# A nanobody against an ImmA/IrrE family metallo-endopeptidase

The target is an ImmA/IrrE family metallo-endopeptidase from Weissella.

Target sequence: MNETLIVGGTPYEVIEVEVIDNDPMIWGQTVYEKHQLLIKQGLDDVRKRQTIIHELLHAIFFESGYAEHEEEMVNRLGITLSAIKLVKENDTPETGMSDSELISFGF

Starting nanobody, numbered sequentially along the chain: QVQLQESGGGTVQPGGSLKLSCSAAPETTEGIIFMGWFRQAPGQEREFVAGIETSDGITYYADSVKGRFTISRDNAMNAVYLQMNSVKAEDTAVYYCAAMLGGYRLSSVESYNYWGQGTQVTVSS

This is the structural model for those sequences.
Amino acid sequence: MNETLIVGGTPYEVIEVEVIDNDPMIWGQTVYEKHQLLIKQGLDDVRKRQTIIHELLHAIFFESGYAEHEEEMVNRLGITLSAIKLVKENDTPETGMSDSELISFGF
Amino acid sequence: QVQLQESGGGTVQPGGSLKLSCSAAPETTEGIIFMGWFRQAPGQEREFVAGIETSDGITYYADSVKGRFTISRDNAMNAVYLQMNSVKAEDTAVYYCAAMLGGYRLSSVESYNYWGQGTQVTVSS
């Protein structure tokens, strides 16, 4: 099942494939010229989500004009992004005490 | 910050066996998705040897060690082991344990966030 992510107005297709570049040790790849995020089949849900976010970050950097960017930075930012939580106040609708909600990227 | 500590290096005869261990401090292992072993011979780049997924234990091996080396994990001890059997002269190297918090290219050094100090393995004929 393919999903689409709009990155700075550019649609990227998330595509699950059996193998990337004939190398089973590659879990994800961003193909900028085709606007594709390739994700290896068979990853568990946690790994799949993290991999999609990692490849999405490559696309975000590229579409923001950072065609060169460090893999280590993308790795660390992706981990942080994967764990973002929306914390909302629940005492009253527009005011009140916080209660936490987990923001999940629906990948 | 994850601290990785290797042990078990030493001298071994060709055809012999050696077991390497790598441990991580318990309070620092949250988020590790993959642990692996790399090695570096003098004058060469670090190369992937073997790795294991922390969730379901799927293992990966470089072609040069398949059938001779076995990676395993002890979840209770936060430890990873590399059993080296049928060792050859070309296995002589400093062996590094590495941990990945997130990434997508398992054999690439830049995908790994934390590294041990290394342990020497010498196969002497």

All structures and effects described here were computed, with binding judged at the predicted interface, and none was measured.

## CDR3 and the neighbouring CDR2

Design 1 made the changes Y104H and R105G, and predicted binding was about the same as for the starting nanobody, which was retained. In CDR3, Y104 had paired its backbone with target W27, rested against target H54 and hydrogen-bonded to target E71. Histidine kept these contacts and added hydrogen bonds to target E55 and the G28 backbone. Glycine, however, gave up the contact R105 had made with target I26, so gain and loss may have cancelled.

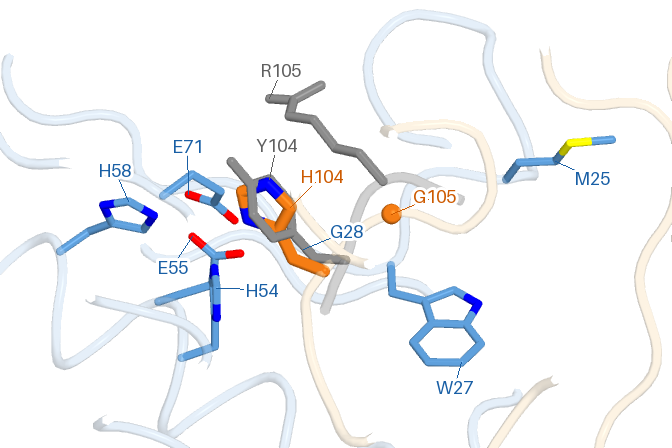
Y104H and R105G near target W27, H54, E55 and E71, with old side chains gray, new ones orange and target residues blue. In every panel, a dashed line is a polar contact in that particular model; some don't hold up in repeat predictions, and the text doesn't count them.

When Y60I and Y104F were introduced in design 2, the verdict for predicted binding was impairment. Y60 in CDR2 had lain against target M25, and phenylalanine lacks the hydroxyl with which Y104 could bond to target E71. Either loss could have mattered, but no reliable bound structure emerged to distinguish them.

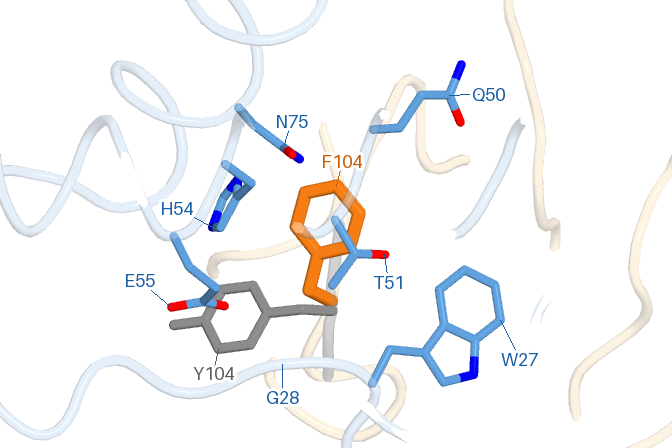
Y104F with target W27, G28, H54 and E55.

After S55T and N113K in design 3, the predicted affinity was lower. S55 in CDR2 had only grazed target D44 and R47, while N113 in CDR3 had hydrogen-bonded to target N75. The variant could not be placed with confidence, leaving the cause unknown.

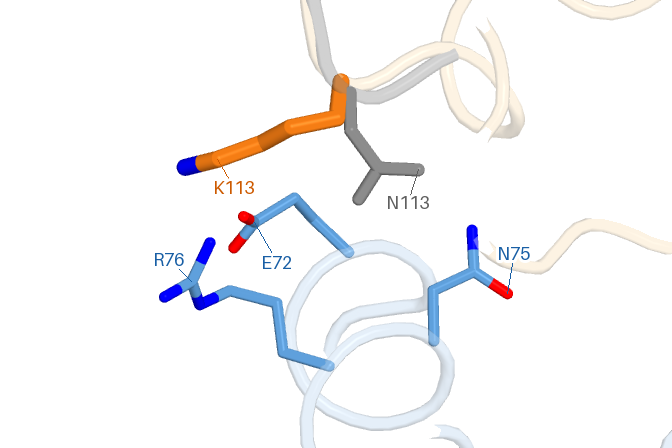
N113K with target E72, N75 and R76.

In design 4, the Y104H and E110M variant, predicted recognition of the target was greatly improved over the start. H104 again hydrogen-bonded to target G28, E55 and E71, this time with binder R105 intact. E110 had pressed against target E71, one acid beside another, whereas methionine touched that area only lightly. Relief of charge repulsion plausibly added to the histidine's new bonds, though neither change was tested alone. This became the best design so far.

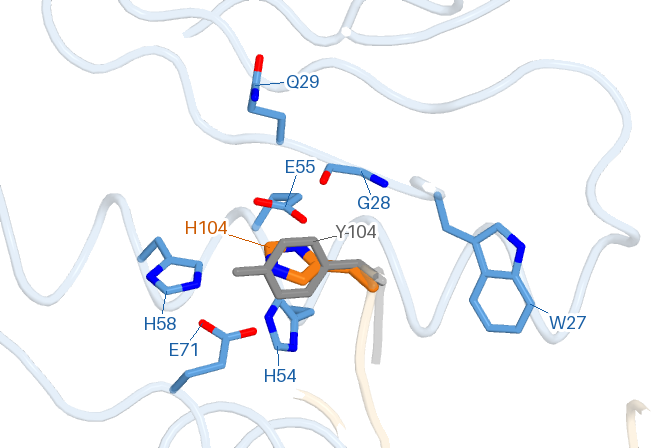
Y104H with target W27, G28, H54, E55 and E71.

## The contacts around target H54, E71 and N75

For design 5, with H104W and M110A, the predicted binding call was essentially unchanged, and design 4 stayed in place. Tryptophan lost the histidine's hydrogen bonds to target E55 and E71, but paired its backbone with target W27 and G28 and spread its larger ring over H54, E71 and N75. Binder A110 settled against target E71 and E72. Surface contact seemed to make up for polar bonds.

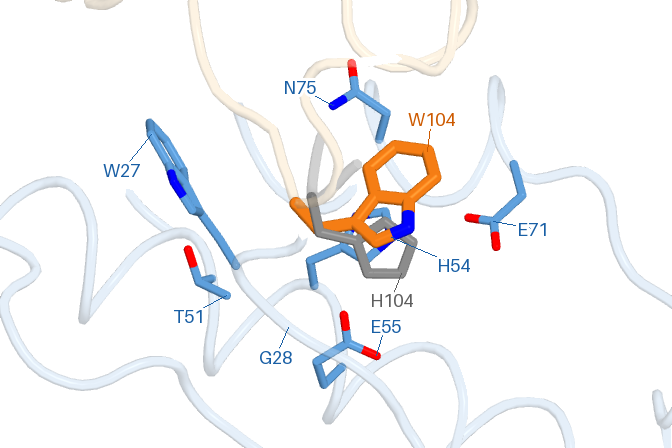
H104W with target H54, E55, E71 and N75.

With I33W and H104W introduced in design 6, the computed verdict was weaker binding. W104 sat much as in design 5, and W33 in CDR1 leaned on target R47 just as isoleucine had. A hydrogen bond between binder S111 and target N75 disappeared, but it had also disappeared in design 5, so the contacts did not explain the decline.

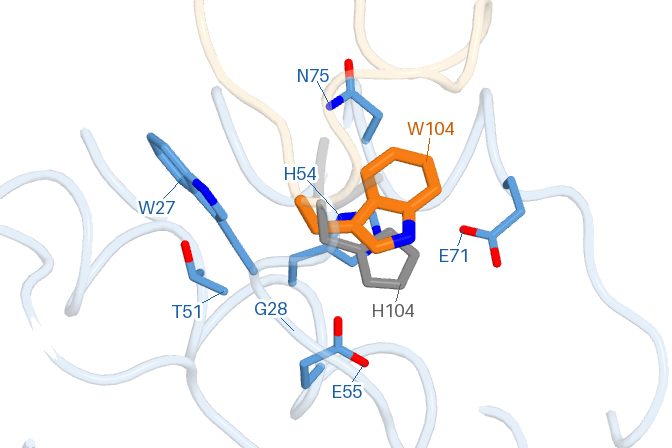
H104W with target W27, G28, H54 and E71.

After H104W and L106V in design 7, the expected affinity was about the same, and neither change was kept. W104 again exchanged side-chain hydrogen bonds for ring contact. In CDR3, V106 preserved leucine's backbone bond to target M25 and its nonpolar contact with target M25 and W27, suggesting that a shorter branched side chain was enough there.

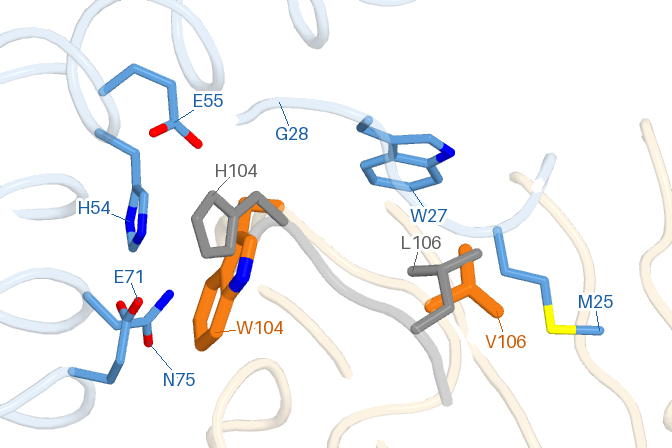
H104W and L106V with target M25, W27, H54 and E71.

In design 8, the N113G and Y114H variant, modelled recognition was roughly equal to that of the best design so far, which was retained. In design 4, these CDR3 residues had hydrogen-bonded to target E72 and R76, respectively. Neither replacement held a lasting contact, so those bonds probably contributed little, as is common where water competes for polar groups.

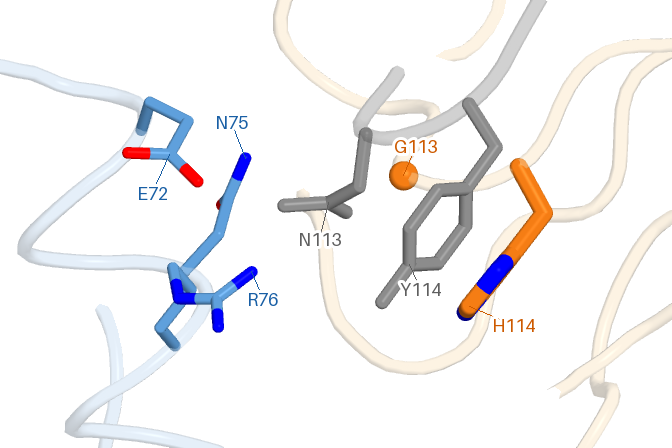
N113G and Y114H with target E72, N75 and R76.

Design 9 combined H104W with N113Q, and predicted binding improved. W104 covered target H54, E71 and N75, while the longer Q113 left target E72 to lie against I79. Binder I33 and F34 also gained contact with target W27. Since H104W had brought no net gain with other partners, the benefit may have come from glutamine or from the pairing. Both changes were carried forward.

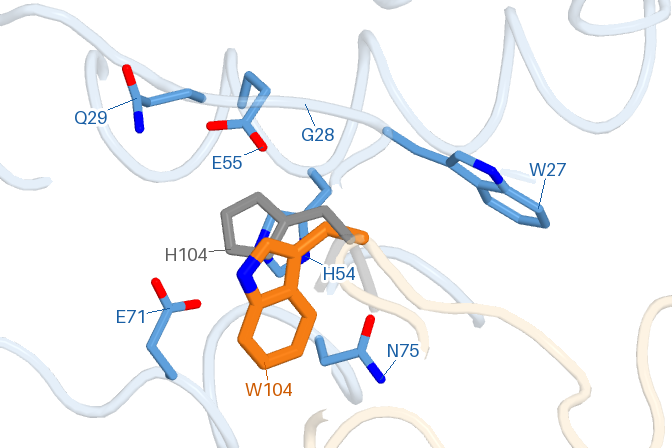
H104W with target W27, G28, H54, E55 and E71.

## The CDR3 backbone and the flanking loops

When G102T and R105F were introduced in design 10, the predicted verdict was severe impairment. In CDR3, G102 had made a backbone hydrogen bond to target N75, and R105 had rested on target I26. No dependable complex was obtained. Glycine fits tight spaces and adopts backbone angles that branched threonine resists, which offered one possible explanation.

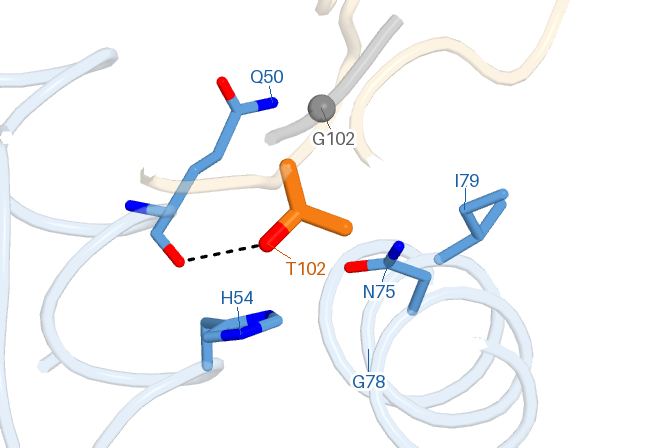
G102T with target Q50, H54, N75 and I79.

After G102A and S107Y in design 11, the predicted affinity was much lower, again without a trustworthy bound structure. Even a methyl group may have disturbed the approach of binder position 102 to target N75. However, tyrosine also added considerable bulk where S107 had only brushed target M25.

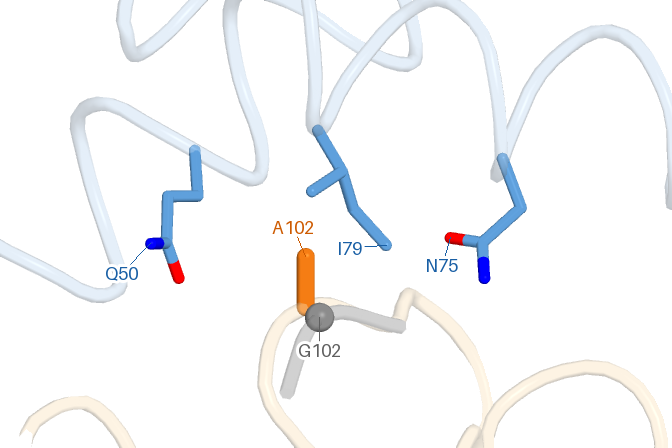
G102A with target Q50, N75 and I79.

In design 12, the W104Y and Q113D variant, predicted recognition was far poorer than in design 9. Tyrosine kept the contacts with target W27 and H54 and reached T51, but lost G28, E71 and N75. Aspartate left target I79 and brought a negative charge toward a helix already bearing E71 and E72. The bond from binder G102 to target N75 and the salt bridge from binder D56 to target R47 also vanished, suggesting a wider loosening.

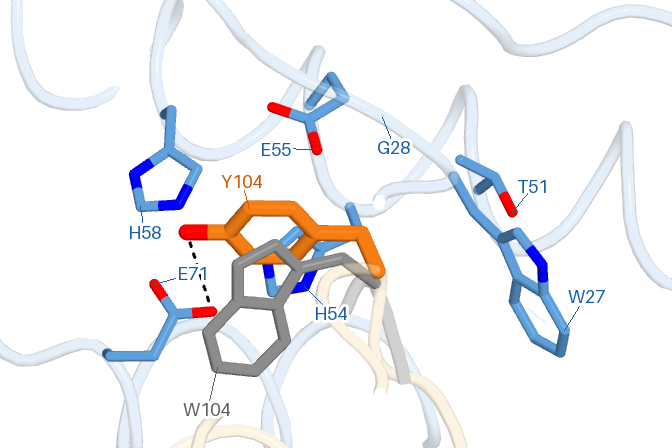
W104Y with target W27, T51, H54 and E71.

For design 13, with D56G and G102S, the computed binding call was weakened. Serine kept the backbone bond to target N75, added a hydrogen bond to target Q50 and touched I79, so a small side chain could fit. Meanwhile CDR2 lost both the D56 salt bridge to target R47 and the S55 bond to target D44. Those losses, or strain from replacing binder G102, may have outweighed the gains.

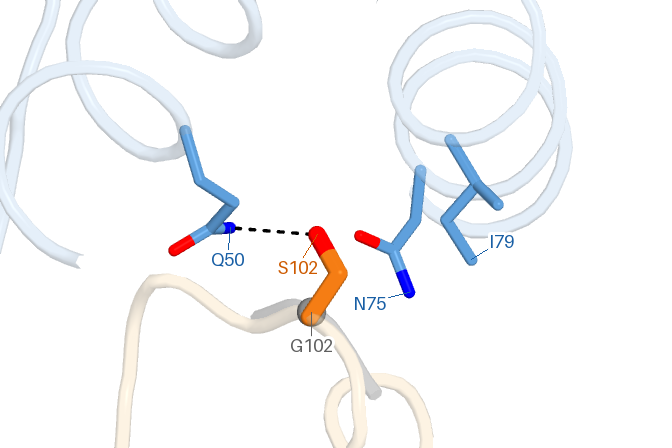
G102S with target Q50, N75 and I79.

With I33F, D56Q, Y60W and G102P introduced in design 14, the verdict was a large loss of predicted binding. These binder changes enlarged the side chains facing target W27, R47 and M25, removed the salt-bridging charge and stiffened the CDR3 backbone beside target N75. No convincing binding arrangement was found, and their effects could not be separated.

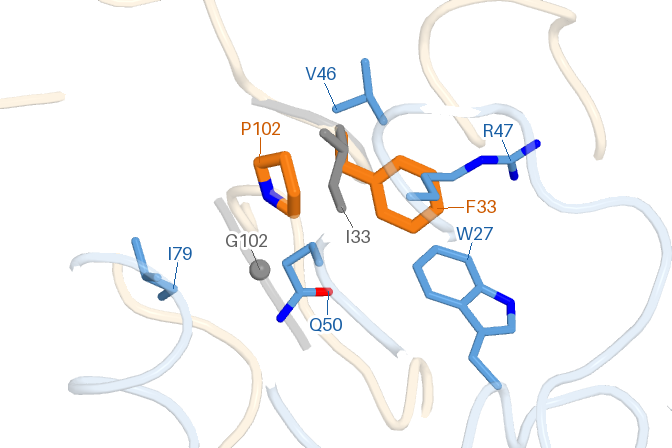
G102P and I33F, laid onto the earlier design's pose, with target W27, R47, Q50 and I79.

## The target loop from M25 to W27 and its surroundings

After R105K and L106V in design 15, the predicted affinity was higher. Lysine lay against target I26 as arginine had, and valine preserved leucine's contacts with target M25 and W27. Elsewhere, binder Y60 gained a hydrogen bond to target W27 and binder L101 reached target I79, while binder I33 left W27. With the changed residues' own contacts unaltered, a subtle reseating may have been responsible. This became the best design so far.

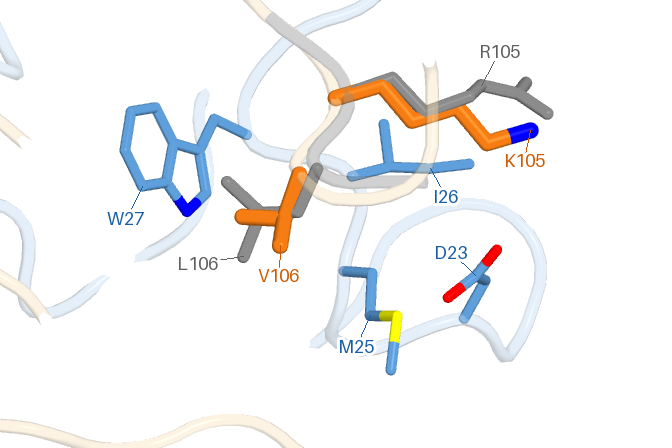
L106V and R105K with target D23, M25, I26 and W27.

In design 16, the E53F, Y60R, G102F and W104R variant, modelled recognition was far poorer. The changes removed the acid with which binder E53 bridged to target R47, replaced the tyrosine bonded to target W27, put a ring on binder position 102 and took one from 104. With so much altered and no credible complex, no single cause could be identified.

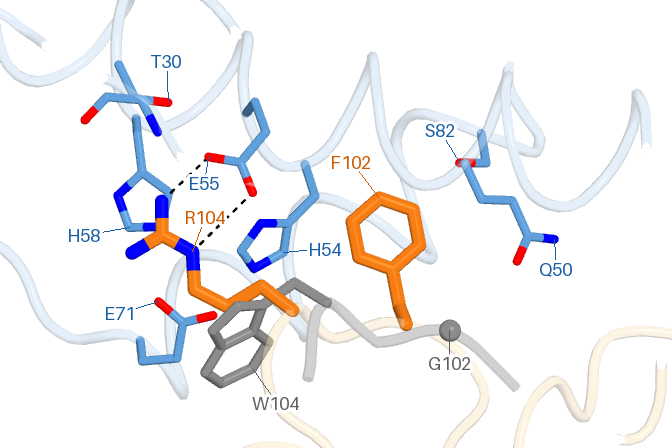
W104R and G102F with target Q50, H54, E55 and E71.

Design 17 carried T28S, K105S, V106P and M110A, and predicted binding was greatly weakened. Binder position 28 made no stable contact before or after. Serine traded contact with target I26 for a bond to the M25 backbone, and A110 only skimmed target N75. Proline still touched target M25 and W27 but, lacking an amide hydrogen, lost valine's backbone bond to M25. That was a plausible cause, although binder I33 and D56 also let go of target R47.

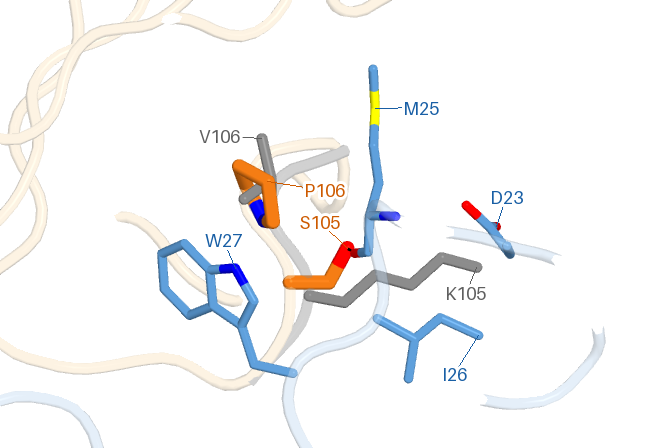
V106P and K105S with target D23, M25, I26 and W27.

When E53S, Y60D, G102S and G103S were introduced in design 18, the predicted verdict was severe impairment. CDR2 lost the side chains that had bonded to target R47 and W27, and CDR3 lost adjacent glycines lying near target Q50 and N75. The nanobody had no well-defined position on the target, so any of these could have contributed.

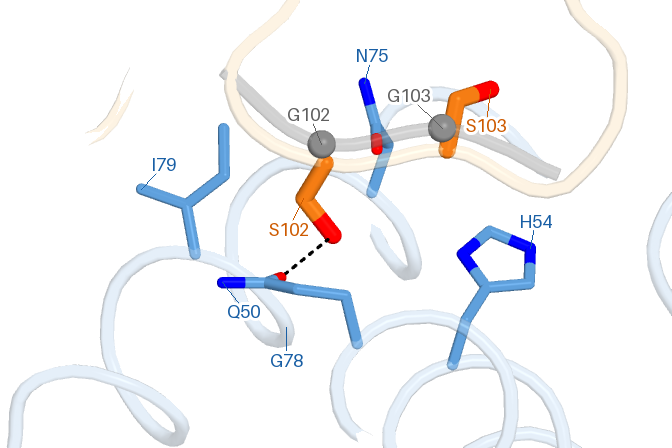
G103S and G102S with target Q50, H54, N75 and I79.

After I33W, F34I, K105R and M110A in design 19, the predicted affinity was higher than for design 15, and all were kept. In CDR1, I33 had touched only target R47, whereas W33 spanned target W27, R47 and Q50, and I34 maintained contact with W27. R105 still met target I26, and A110 fitted against target E71 and E72 while keeping its backbone bond to N75. W33 had reached only R47 in design 6, so the smaller neighbour at 34 may have given it room, though other residues differed too.

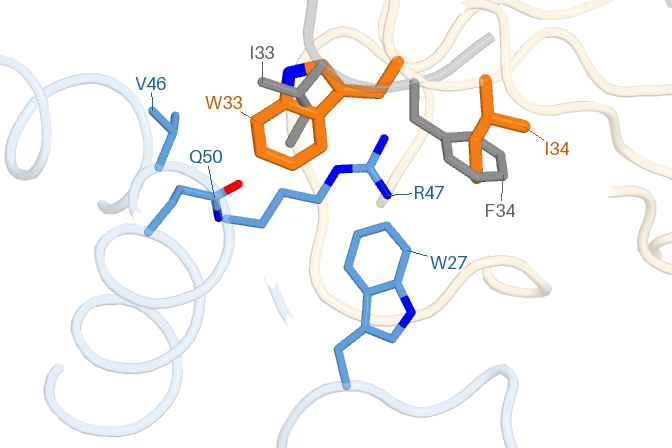
I33W and F34I with target W27, V46, R47 and Q50.

## What the predictions favor at this interface

Design 19 was the best overall, with a confidently modelled interface and far better predicted binding than the start. It carried I33W, F34I, Y104W, L106V, E110A and N113Q.

Final sequence: QVQLQESGGGTVQPGGSLKLSCSAAPETTEGIWIMGWFRQAPGQEREFVAGIETSDGITYYADSVKGRFTISRDNAMNAVYLQMNSVKAEDTAVYYCAAMLGGWRVSSVASYQYWGQGTQVTVSS

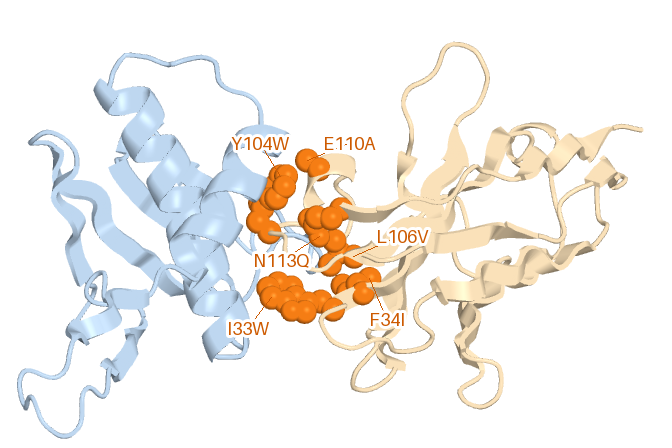
The whole final complex, with the target pale blue, the binder pale orange and side chains that differ from the start as orange spheres.

Because changes always came in groups, these preferences are inferences. Along target M25 to W27, the predictions favor backbone pairing from binder positions 104 and 106, surrounded by hydrophobic contact from binder residues 33, 34, F48, Y60 and M100. Position 106 suited valine or leucine, and 105 suited a long arginine or lysine against target I26. Tryptophan at 33 fared well alongside isoleucine at 34.

Against the target's helices, the predictions favor tryptophan at binder position 104, covering target H54, E71 and N75, or histidine bonding to E55 and E71. They favor glycines at binder positions 102 and 103, whose backbones bonded to target N75 and Q50, neutral alanine or methionine at 110, and an acid such as binder E53 opposite target R47. Glutamine at 113 accompanied a gain but made no steady contact in the final complex.

The predictions argue against acids near target E71 and E72, proline at binder position 106 and removal of the CDR2 acids facing target R47. Every design that replaced binder G102 or Y60 also had weaker predicted binding, so both are best left in place.